# Fv variants against a head-tail adaptor protein

The target is a head-tail adaptor protein, and the binder is an antibody Fv. The site is a stretch of strands and neighbouring loops that mixes hydrophobic side chains, exposed backbone and charged residues.

Target sequence: MKAGLLREILEFREEVKSQDRNGFVSNRYETVLTCKASRRKMSAVADKSGVNAMEQFIGSIIVFQVRNYPAIKENQRVVYRGVEYAIKMIDPQRDNTLVITLEKLNT

Starting Fv: VH: QVQLQESGPGLVKPSQTLSLTCSFSGFLSPVSAVAIGWIRQPSGKGLEWLAYIDWDDDKLYNPSLKSRLTISKDTSKNQVSLKITSVTAADTAVYFCARIIQLASDYWGQGTLVTVSS VL: DIQMTQSTSSLSASVGDRVTITCRASQRIDGYLAWYQQKPGKAVKLLIYYAKSLQSGVPSRFSGSGSGTDYTLTISSLQQEDFATYFCQQFHNDTPTFGQGTKLEIK

Backbone model:
Amino acid sequence: MKAGLLREILEFREEVKSQDRNGFVSNRYETVLTCKASRRKMSAVADKSGVNAMEQFIGSIIVFQVRNYPAIKENQRVVYRGVEYAIKMIDPQRDNTLVITLEKLNT
Amino acid sequence: QVQLQESGPGLVKPSQTLSLTCSFSGFLSPVSAVAIGWIRQPSGKGLEWLAYIDWDDDKLYNPSLKSRLTISKDTSKNQVSLKITSVTAADTAVYFCARIIQLASDYWGQGTLVTVSS
Amino acid sequence: DIQMTQSTSSLSASVGDRVTITCRASQRIDGYLAWYQQKPGKAVKLLIYYAKSLQSGVPSRFSGSGSGTDYTLTISSLQQEDFATYFCQQFHNDTPTFGQGTKLEIK
């Protein structure tokens, strides 16, 4: 019985500012949501200059479809299979799902 | 400051039901947004996974113990509970709850010892 | 169920040593492997998730490697606080399982 544990799983993280006893402010990312996701096919063509530049940009982009969770926000980071991504776009769908476009963070 | 805290009876008589509660505080993610598991460790032995409840309220149980286990979630209290029926001396262990992120237990409670003895 | 085997039950080492702890799965687990550190009287700590990803706040001397069925935890320069028991755990399927543990002792 595969109730979704073997589907794609995304972890959404949000920046949290904290101030220690000495008044120093530090920032870190904390998990706000874990959810199931479906990988979407990406178009091979993007409206940009240069085929090679477009292919490299597309290679760093991954697209998922998720349920419309209110906790999902554009300023969050997403971790997928141990790799951290920035949210580039959240595109609401008619079926009350979101199509989210992720770009791999450098490092 | 983030905490998971196990609460349990300490001592339970054989054949009774063991009830455990895991309380969450300080996390941005409520129990409804993540998966929570229970793990136990008998004295001097390895870790044994018991049960798991995820963000969709899907439940998974250790197959060897499934008939005796019940996991439940109370989102209003930000708590997860585990019951083990018909306990024996073999159920004596330290019981841990843990938050599960990326299919790994990223925060564990300190654990609570439960002894099954006449 | 997927059996996780840590063939070495205890290991003696000195501060500054490079230490490698191994873990073998009875079938492929697609990198769904975590490493934990346990000390008596302390909460268990996650070190590595998804085989190779370092948990936030864990020193960079810890690293994970491996694929398929064979996985390793490496401590590049052992510190006094690293003497503990180390467990691997898989969550590839609906029944997560732990290795038996490897106790790392001071020589």

Numbering is sequential along each chain. Binder residues are marked VH or VL, and unmarked residues belong to the target. At the start, the VH loops lie against Ile9, Glu11 and the strand from Glu30 to Lys36, while VL meets the loop at Arg81 and Gly82. Nothing here is measured: all structures and effects are computed.

## VH Gln102Tyr and VL Ser53Val

With VH Gln102Tyr and VL Ser53Val, binding is expected to fall far below that of the starting design, which remains the current lead. VH Gln102 in CDR-H3 touches Glu11 and hydrogen-bonds to the Val79 backbone, and VL Ser53 in CDR-L2 bonds to the Gly82 backbone. The mutant cannot be placed reliably. Tyrosine may be too bulky, and valine lacks the hydroxyl, but the effects cannot be separated.

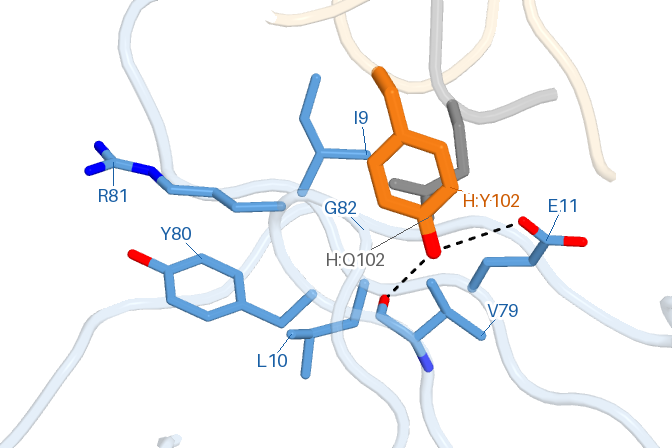
VH Gln102Tyr, with the old side chain gray, the new one orange and target residues including Glu11 and Val79 blue. These views use one predicted model apiece and draw its polar contacts as dashes; the text counts only contacts that most of the models share.

## VH Ser29Ala and VL Ser53Thr

Carrying VH Ser29Ala and VL Ser53Thr, the Fv is predicted to attach more firmly, and this mutant becomes the current lead. VH Ala29 in CDR-H1 stays against Val32 and bonds to the Thr31 backbone through its own backbone. VL Thr53 keeps the Gly82 hydrogen bond and adds packing there, while VH Leu28 loses Val16. Threonine's extra methyl may help, though neither change is tested alone.

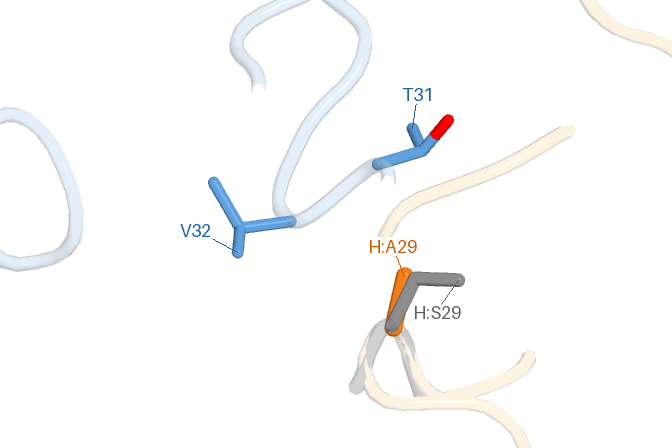
VH Ser29Ala beside Thr31 and Val32.

## VH Arg99His and VL Asp94Glu

The modelled interaction suffers badly with VH Arg99His and VL Asp94Glu, and both are dropped. VH Arg99 in CDR-H3 only grazes Thr31, as VL Asp94 in CDR-L3 does Lys2. The mutant gives no dependable complex, which such marginal contacts do not explain.

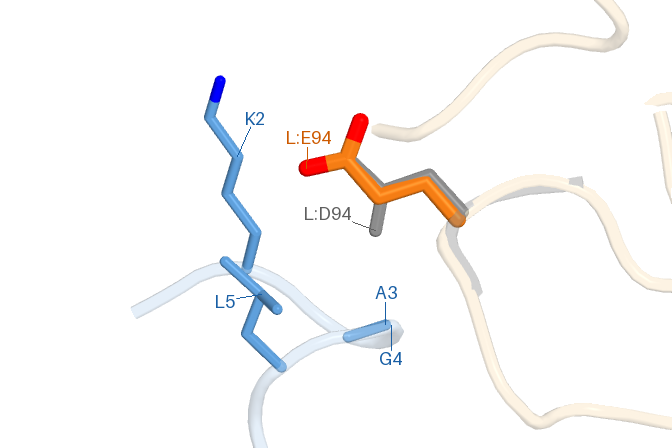
VL Asp94Glu, overlaid on the earlier pose, near Lys2 and Leu5.

## VH Ile101Thr

In the VH Ile101Thr mutant, the predicted interaction is greatly weakened, so isoleucine stays. This CDR-H3 residue rests against Glu11 and Thr31, and with threonine the Fv has no clear position on the target. Both side chains are beta-branched, suggesting that isoleucine's greater size and nonpolar surface are what count.

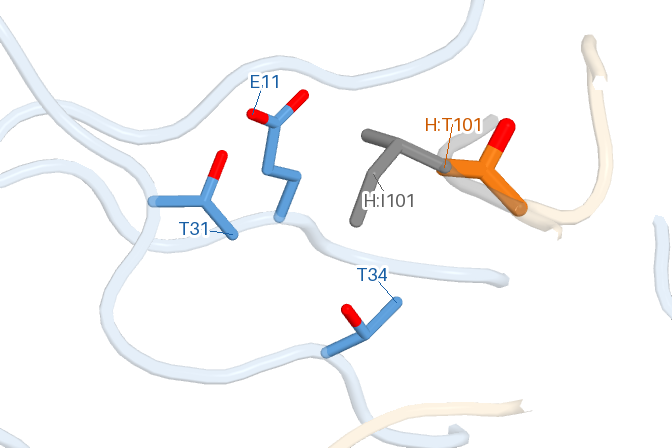
VH Ile101Thr, overlaid on the earlier pose, with Glu11, Thr31 and Thr34.

## VH Ala29Phe and VL Tyr50Asp

If the Fv takes VH Ala29Phe and VL Tyr50Asp, the complex is expected to form far less readily, and the current lead stands. VH Ala29 sits close to Thr31 and Val32, and VL Tyr50 in CDR-L2 covers Arg81 and Gly82. The mutant's placement is uncertain. Phenylalanine may crowd the strand, or aspartate may be a poor substitute for the ring despite complementing the charge of Arg81.

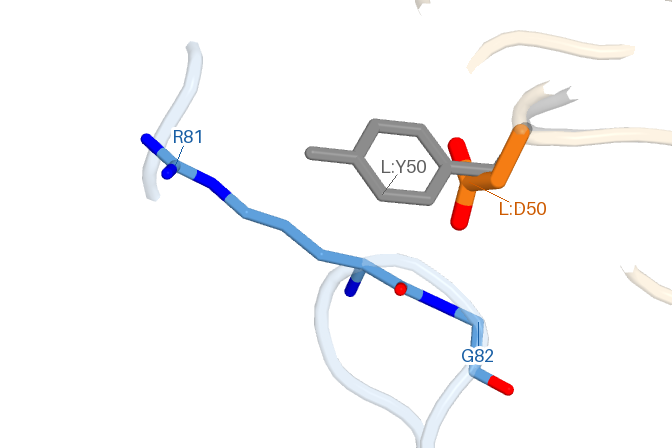
VL Tyr50Asp, overlaid on the earlier pose, beside Arg81 and Gly82.

## VL Asn93Thr

VL Asn93Thr leaves predicted affinity about as it is and is not kept. Neither side chain at this CDR-L3 position makes a lasting contact with the target, which fits the neutral result.

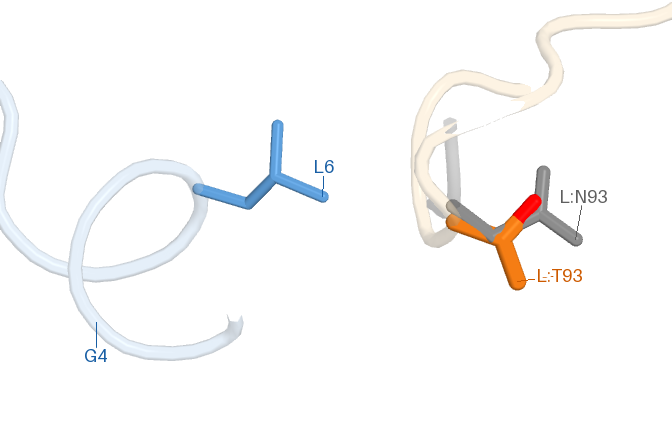
VL Asn93Thr with Gly4 and Leu6.

## VH Trp55Ser

With VH Trp55Ser, binding is expected to increase greatly, making this mutant the current lead. The CDR-H2 tryptophan spreads over Ile9, Thr34, Cys35 and Lys36, whereas serine hydrogen-bonds to the Thr34 backbone. VH Asp56 now nestles against Arg67 and VH Ile101 against Thr34, although VH Ala29 and VL Thr53 lose their hydrogen bonds. A plausible reading is that the large ring, for all its contacts, keeps neighbouring residues from settling onto the target.

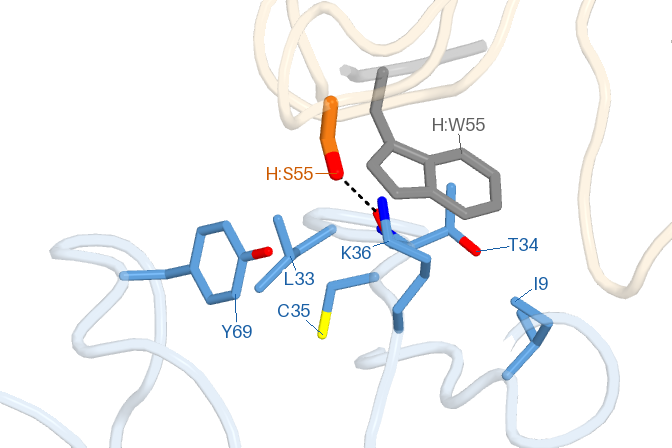
VH Trp55Ser among Ile9, Thr34, Cys35 and Lys36.

## VH Leu28Ser and VH Ser55Phe

Carrying VH Leu28Ser and VH Ser55Phe, the Fv is predicted to attach much less firmly, and neither change is kept. In CDR-H1, VH Ser28 trades leucine's hydrophobic contact with Val32 for a hydrogen bond to Glu30. VH Phe55 lies over Thr34, Cys35 and Lys36 without serine's backbone bond. The packing just gained by VH Asp56 and VH Ile101 disappears, as does a bond from VL Tyr49 to Arg13. This fits crowding by a ring, though losing leucine may also matter.

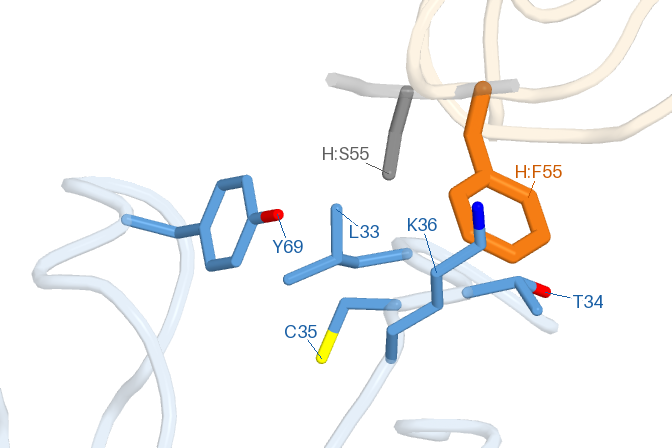
VH Ser55Phe beside Thr34, Cys35 and Lys36.

## VH Ala35Glu and VL His92Thr

The computed interaction suffers heavily with VH Ala35Glu and VL His92Thr, so the current lead is unchanged. VH Ala35 in CDR-H1 only brushes Thr34, and VL His92 in CDR-L3 is just within reach of Arg7. No trustworthy complex emerges. There may be no room for a charged glutamate, but the contacts leave the cause open.

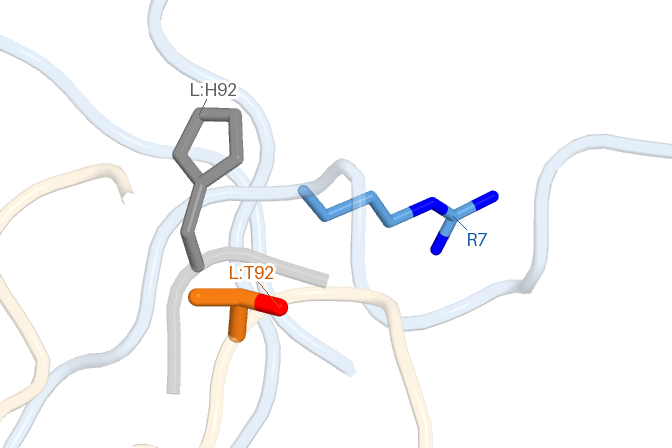
VL His92Thr, overlaid on the earlier pose, near Arg7.

## VH Gln102Leu

In the VH Gln102Leu mutant, the predicted interaction is weakened, and glutamine stays. Leucine still touches Glu11 and Val79 and adds Ile9, but its side chain cannot hydrogen-bond to the Val79 backbone. VL Tyr49 also loses its bond to Arg13, and VL Thr53 its contact with Gly82. Extra hydrophobic contact apparently does not repay the loss of the amide.

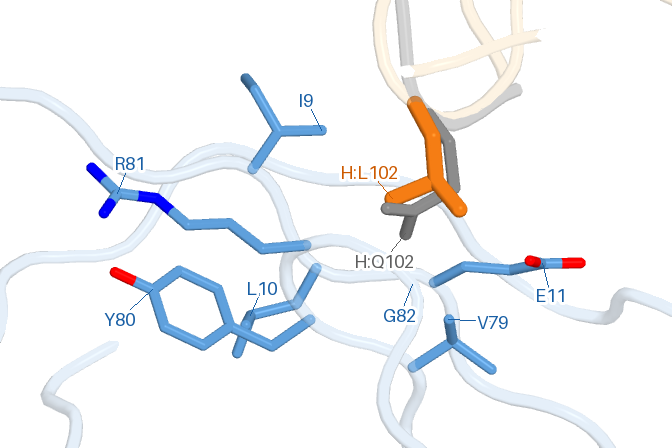
VH Gln102Leu among Ile9, Glu11 and Val79.

## VH Gln102Leu and VL Tyr32Arg

If VH Gln102Leu is paired with VL Tyr32Arg, the complex is expected to form far less readily, and the pair is dropped. Leucine again exchanges the Val79 bond for packing. VL Tyr32 in CDR-L1 lies against Arg7 and hydrogen-bonds to its backbone and to Arg81, whereas arginine loses these contacts and puts a positive charge near Arg81. Since the loss exceeds that with leucine alone, the VL change probably adds its own penalty, partly through repulsion.

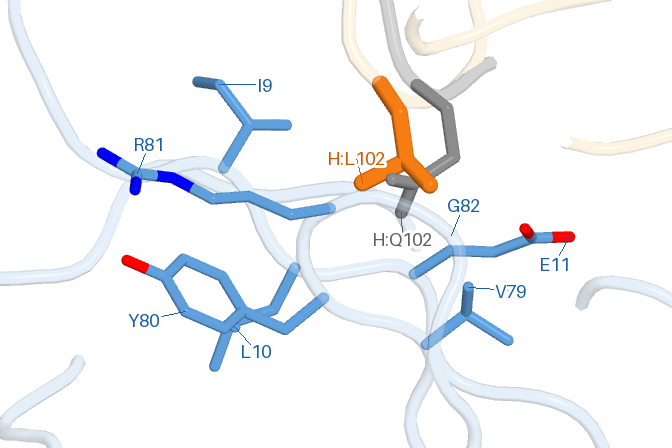
VH Gln102Leu with Ile9, Leu10, Glu11 and Val79.

## VH Ser55Phe and VH Ile101Asn

Together, VH Ser55Phe and VH Ile101Asn sharply weaken predicted affinity and are not carried forward. In the current lead, the serine bonds to the Thr34 backbone and the isoleucine contacts Glu11, Thr31 and Thr34. The mutant has no well-defined binding geometry. Either change could be responsible, as each echoes an earlier loss: a ring at VH 55 and a polar residue at VH 101.

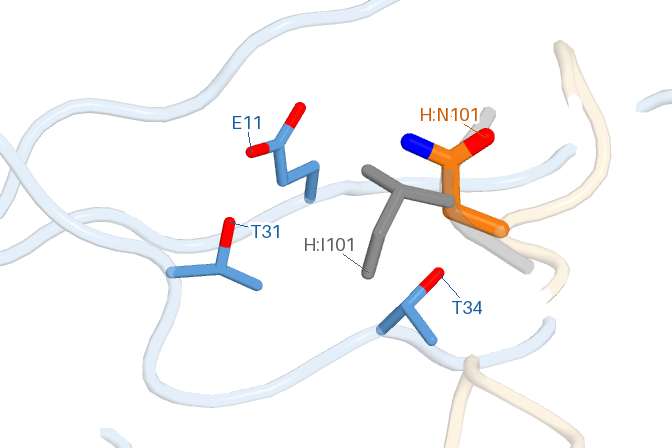
VH Ile101Asn, overlaid on the earlier pose, with Glu11, Thr31 and Thr34.

## VH Ser55Val and VL Pro96Phe

With VH Ser55Val and VL Pro96Phe, binding is expected to increase, and the mutant becomes the current lead. Valine gives up the Thr34 bond and fits against Cys35 and Tyr69, and VH Asp56 also reaches Tyr69. Arg81 gains a salt bridge with VL Asp30 and a hydrogen bond with VL Tyr50, while losing its bond to VL Tyr32. Valine may supply nonpolar contact without a ring's bulk. VL 96 in CDR-L3 makes no steady target contact before or after, but it could act indirectly, so neither change can take sole credit.

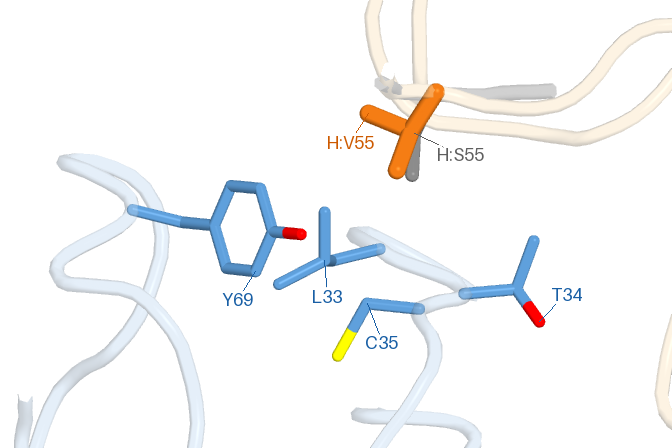
VH Ser55Val beside Thr34, Cys35 and Tyr69.

## VH Leu28Met and VL Tyr50Ala

Carrying VH Leu28Met and VL Tyr50Ala, the Fv is predicted to attach about as firmly, so the current lead stays. Methionine keeps leucine's contacts with Glu30 and Val32 and extends to Val16. Alanine still touches Arg81 but loses the hydrogen bond, while VH Gln102, VL Asp30 and VL Tyr32 make new contacts with that arginine. The gains and losses may cancel.

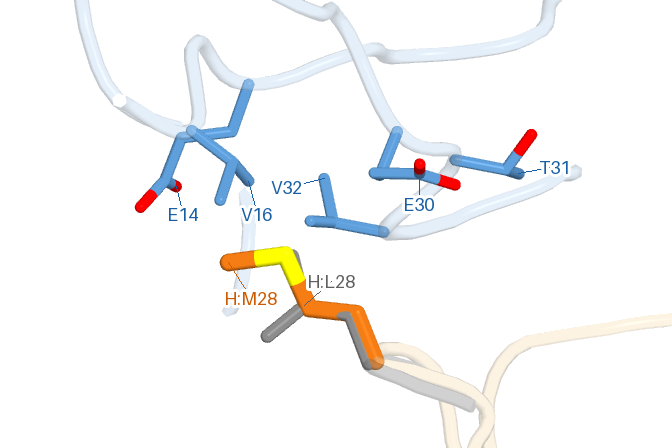
VH Leu28Met near Val16, Glu30 and Val32.

## VH Asp58Gly and VH Leu103Ile

The modelled interaction suffers greatly with VH Asp58Gly and VH Leu103Ile, and neither is kept. Glycine removes a CDR-H2 salt bridge to Lys36, and isoleucine in CDR-H3 fails to hold leucine's contact with Ile9. The salt bridges from VH Asp56 to Lys36 and VL Asp30 to Arg81 also go. Lost charge pairing and altered side-chain shape may both contribute.

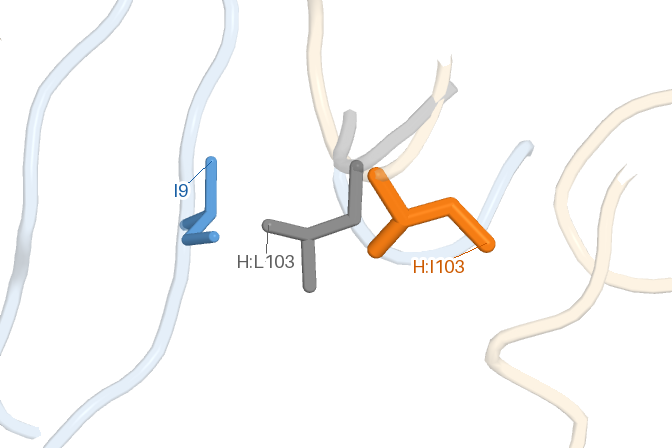
VH Leu103Ile beside Ile9.

## VH Ser29Ala, VH Trp55Val, VL Ser53Thr and VL Pro96Phe

The best design of the series carries these four changes and is predicted to bind far better than the starting Fv, with a confidently modelled interface.

Final Fv: VH: QVQLQESGPGLVKPSQTLSLTCSFSGFLAPVSAVAIGWIRQPSGKGLEWLAYIDVDDDKLYNPSLKSRLTISKDTSKNQVSLKITSVTAADTAVYFCARIIQLASDYWGQGTLVTVSS VL: DIQMTQSTSSLSASVGDRVTITCRASQRIDGYLAWYQQKPGKAVKLLIYYAKTLQSGVPSRFSGSGSGTDYTLTISSLQQEDFATYFCQQFHNDTFTFGQGTKLEIK

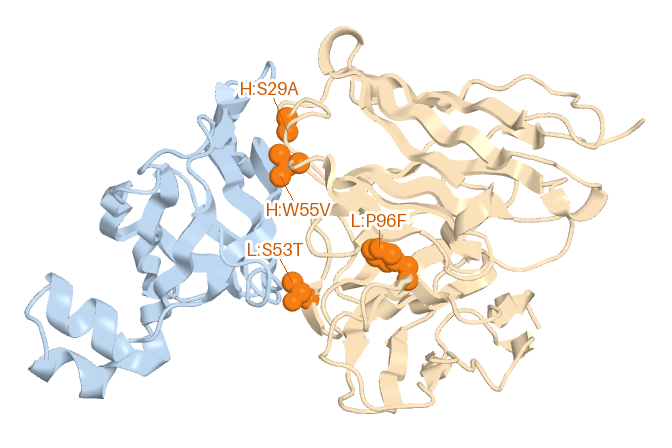
The final complex, with the target pale blue, the Fv pale orange and side chains that differ from the start as orange spheres.

## What the target wants from a binder

The predictions favor acidic side chains facing the target's basic ones: VH Asp54, Asp56 and Asp58 around the target's Lys36, VH Asp56 also at Arg67, VL Asp30 at Arg81 and VL Asp94 at Arg7. Aliphatic residues cover the strands, with VH Leu28 and VH Ala29 on Val32, VH Ile101 on Glu11 and Thr31, and VH Leu103 on Ile9. VH Ala33 pairs backbone to backbone with Thr34.

They also favor a compact residue such as serine or valine at VH 55, a hydrogen-bonding glutamine at VH 102, and hydroxyls at VL 53 and VL 49, facing Gly82 and Arg13 respectively.

Single changes argue against tryptophan at VH 55, threonine at VH 101 and leucine at VH 102. Paired changes suggest, less directly, avoiding a positive charge near Arg81 and keeping the acidic cluster around Lys36 intact.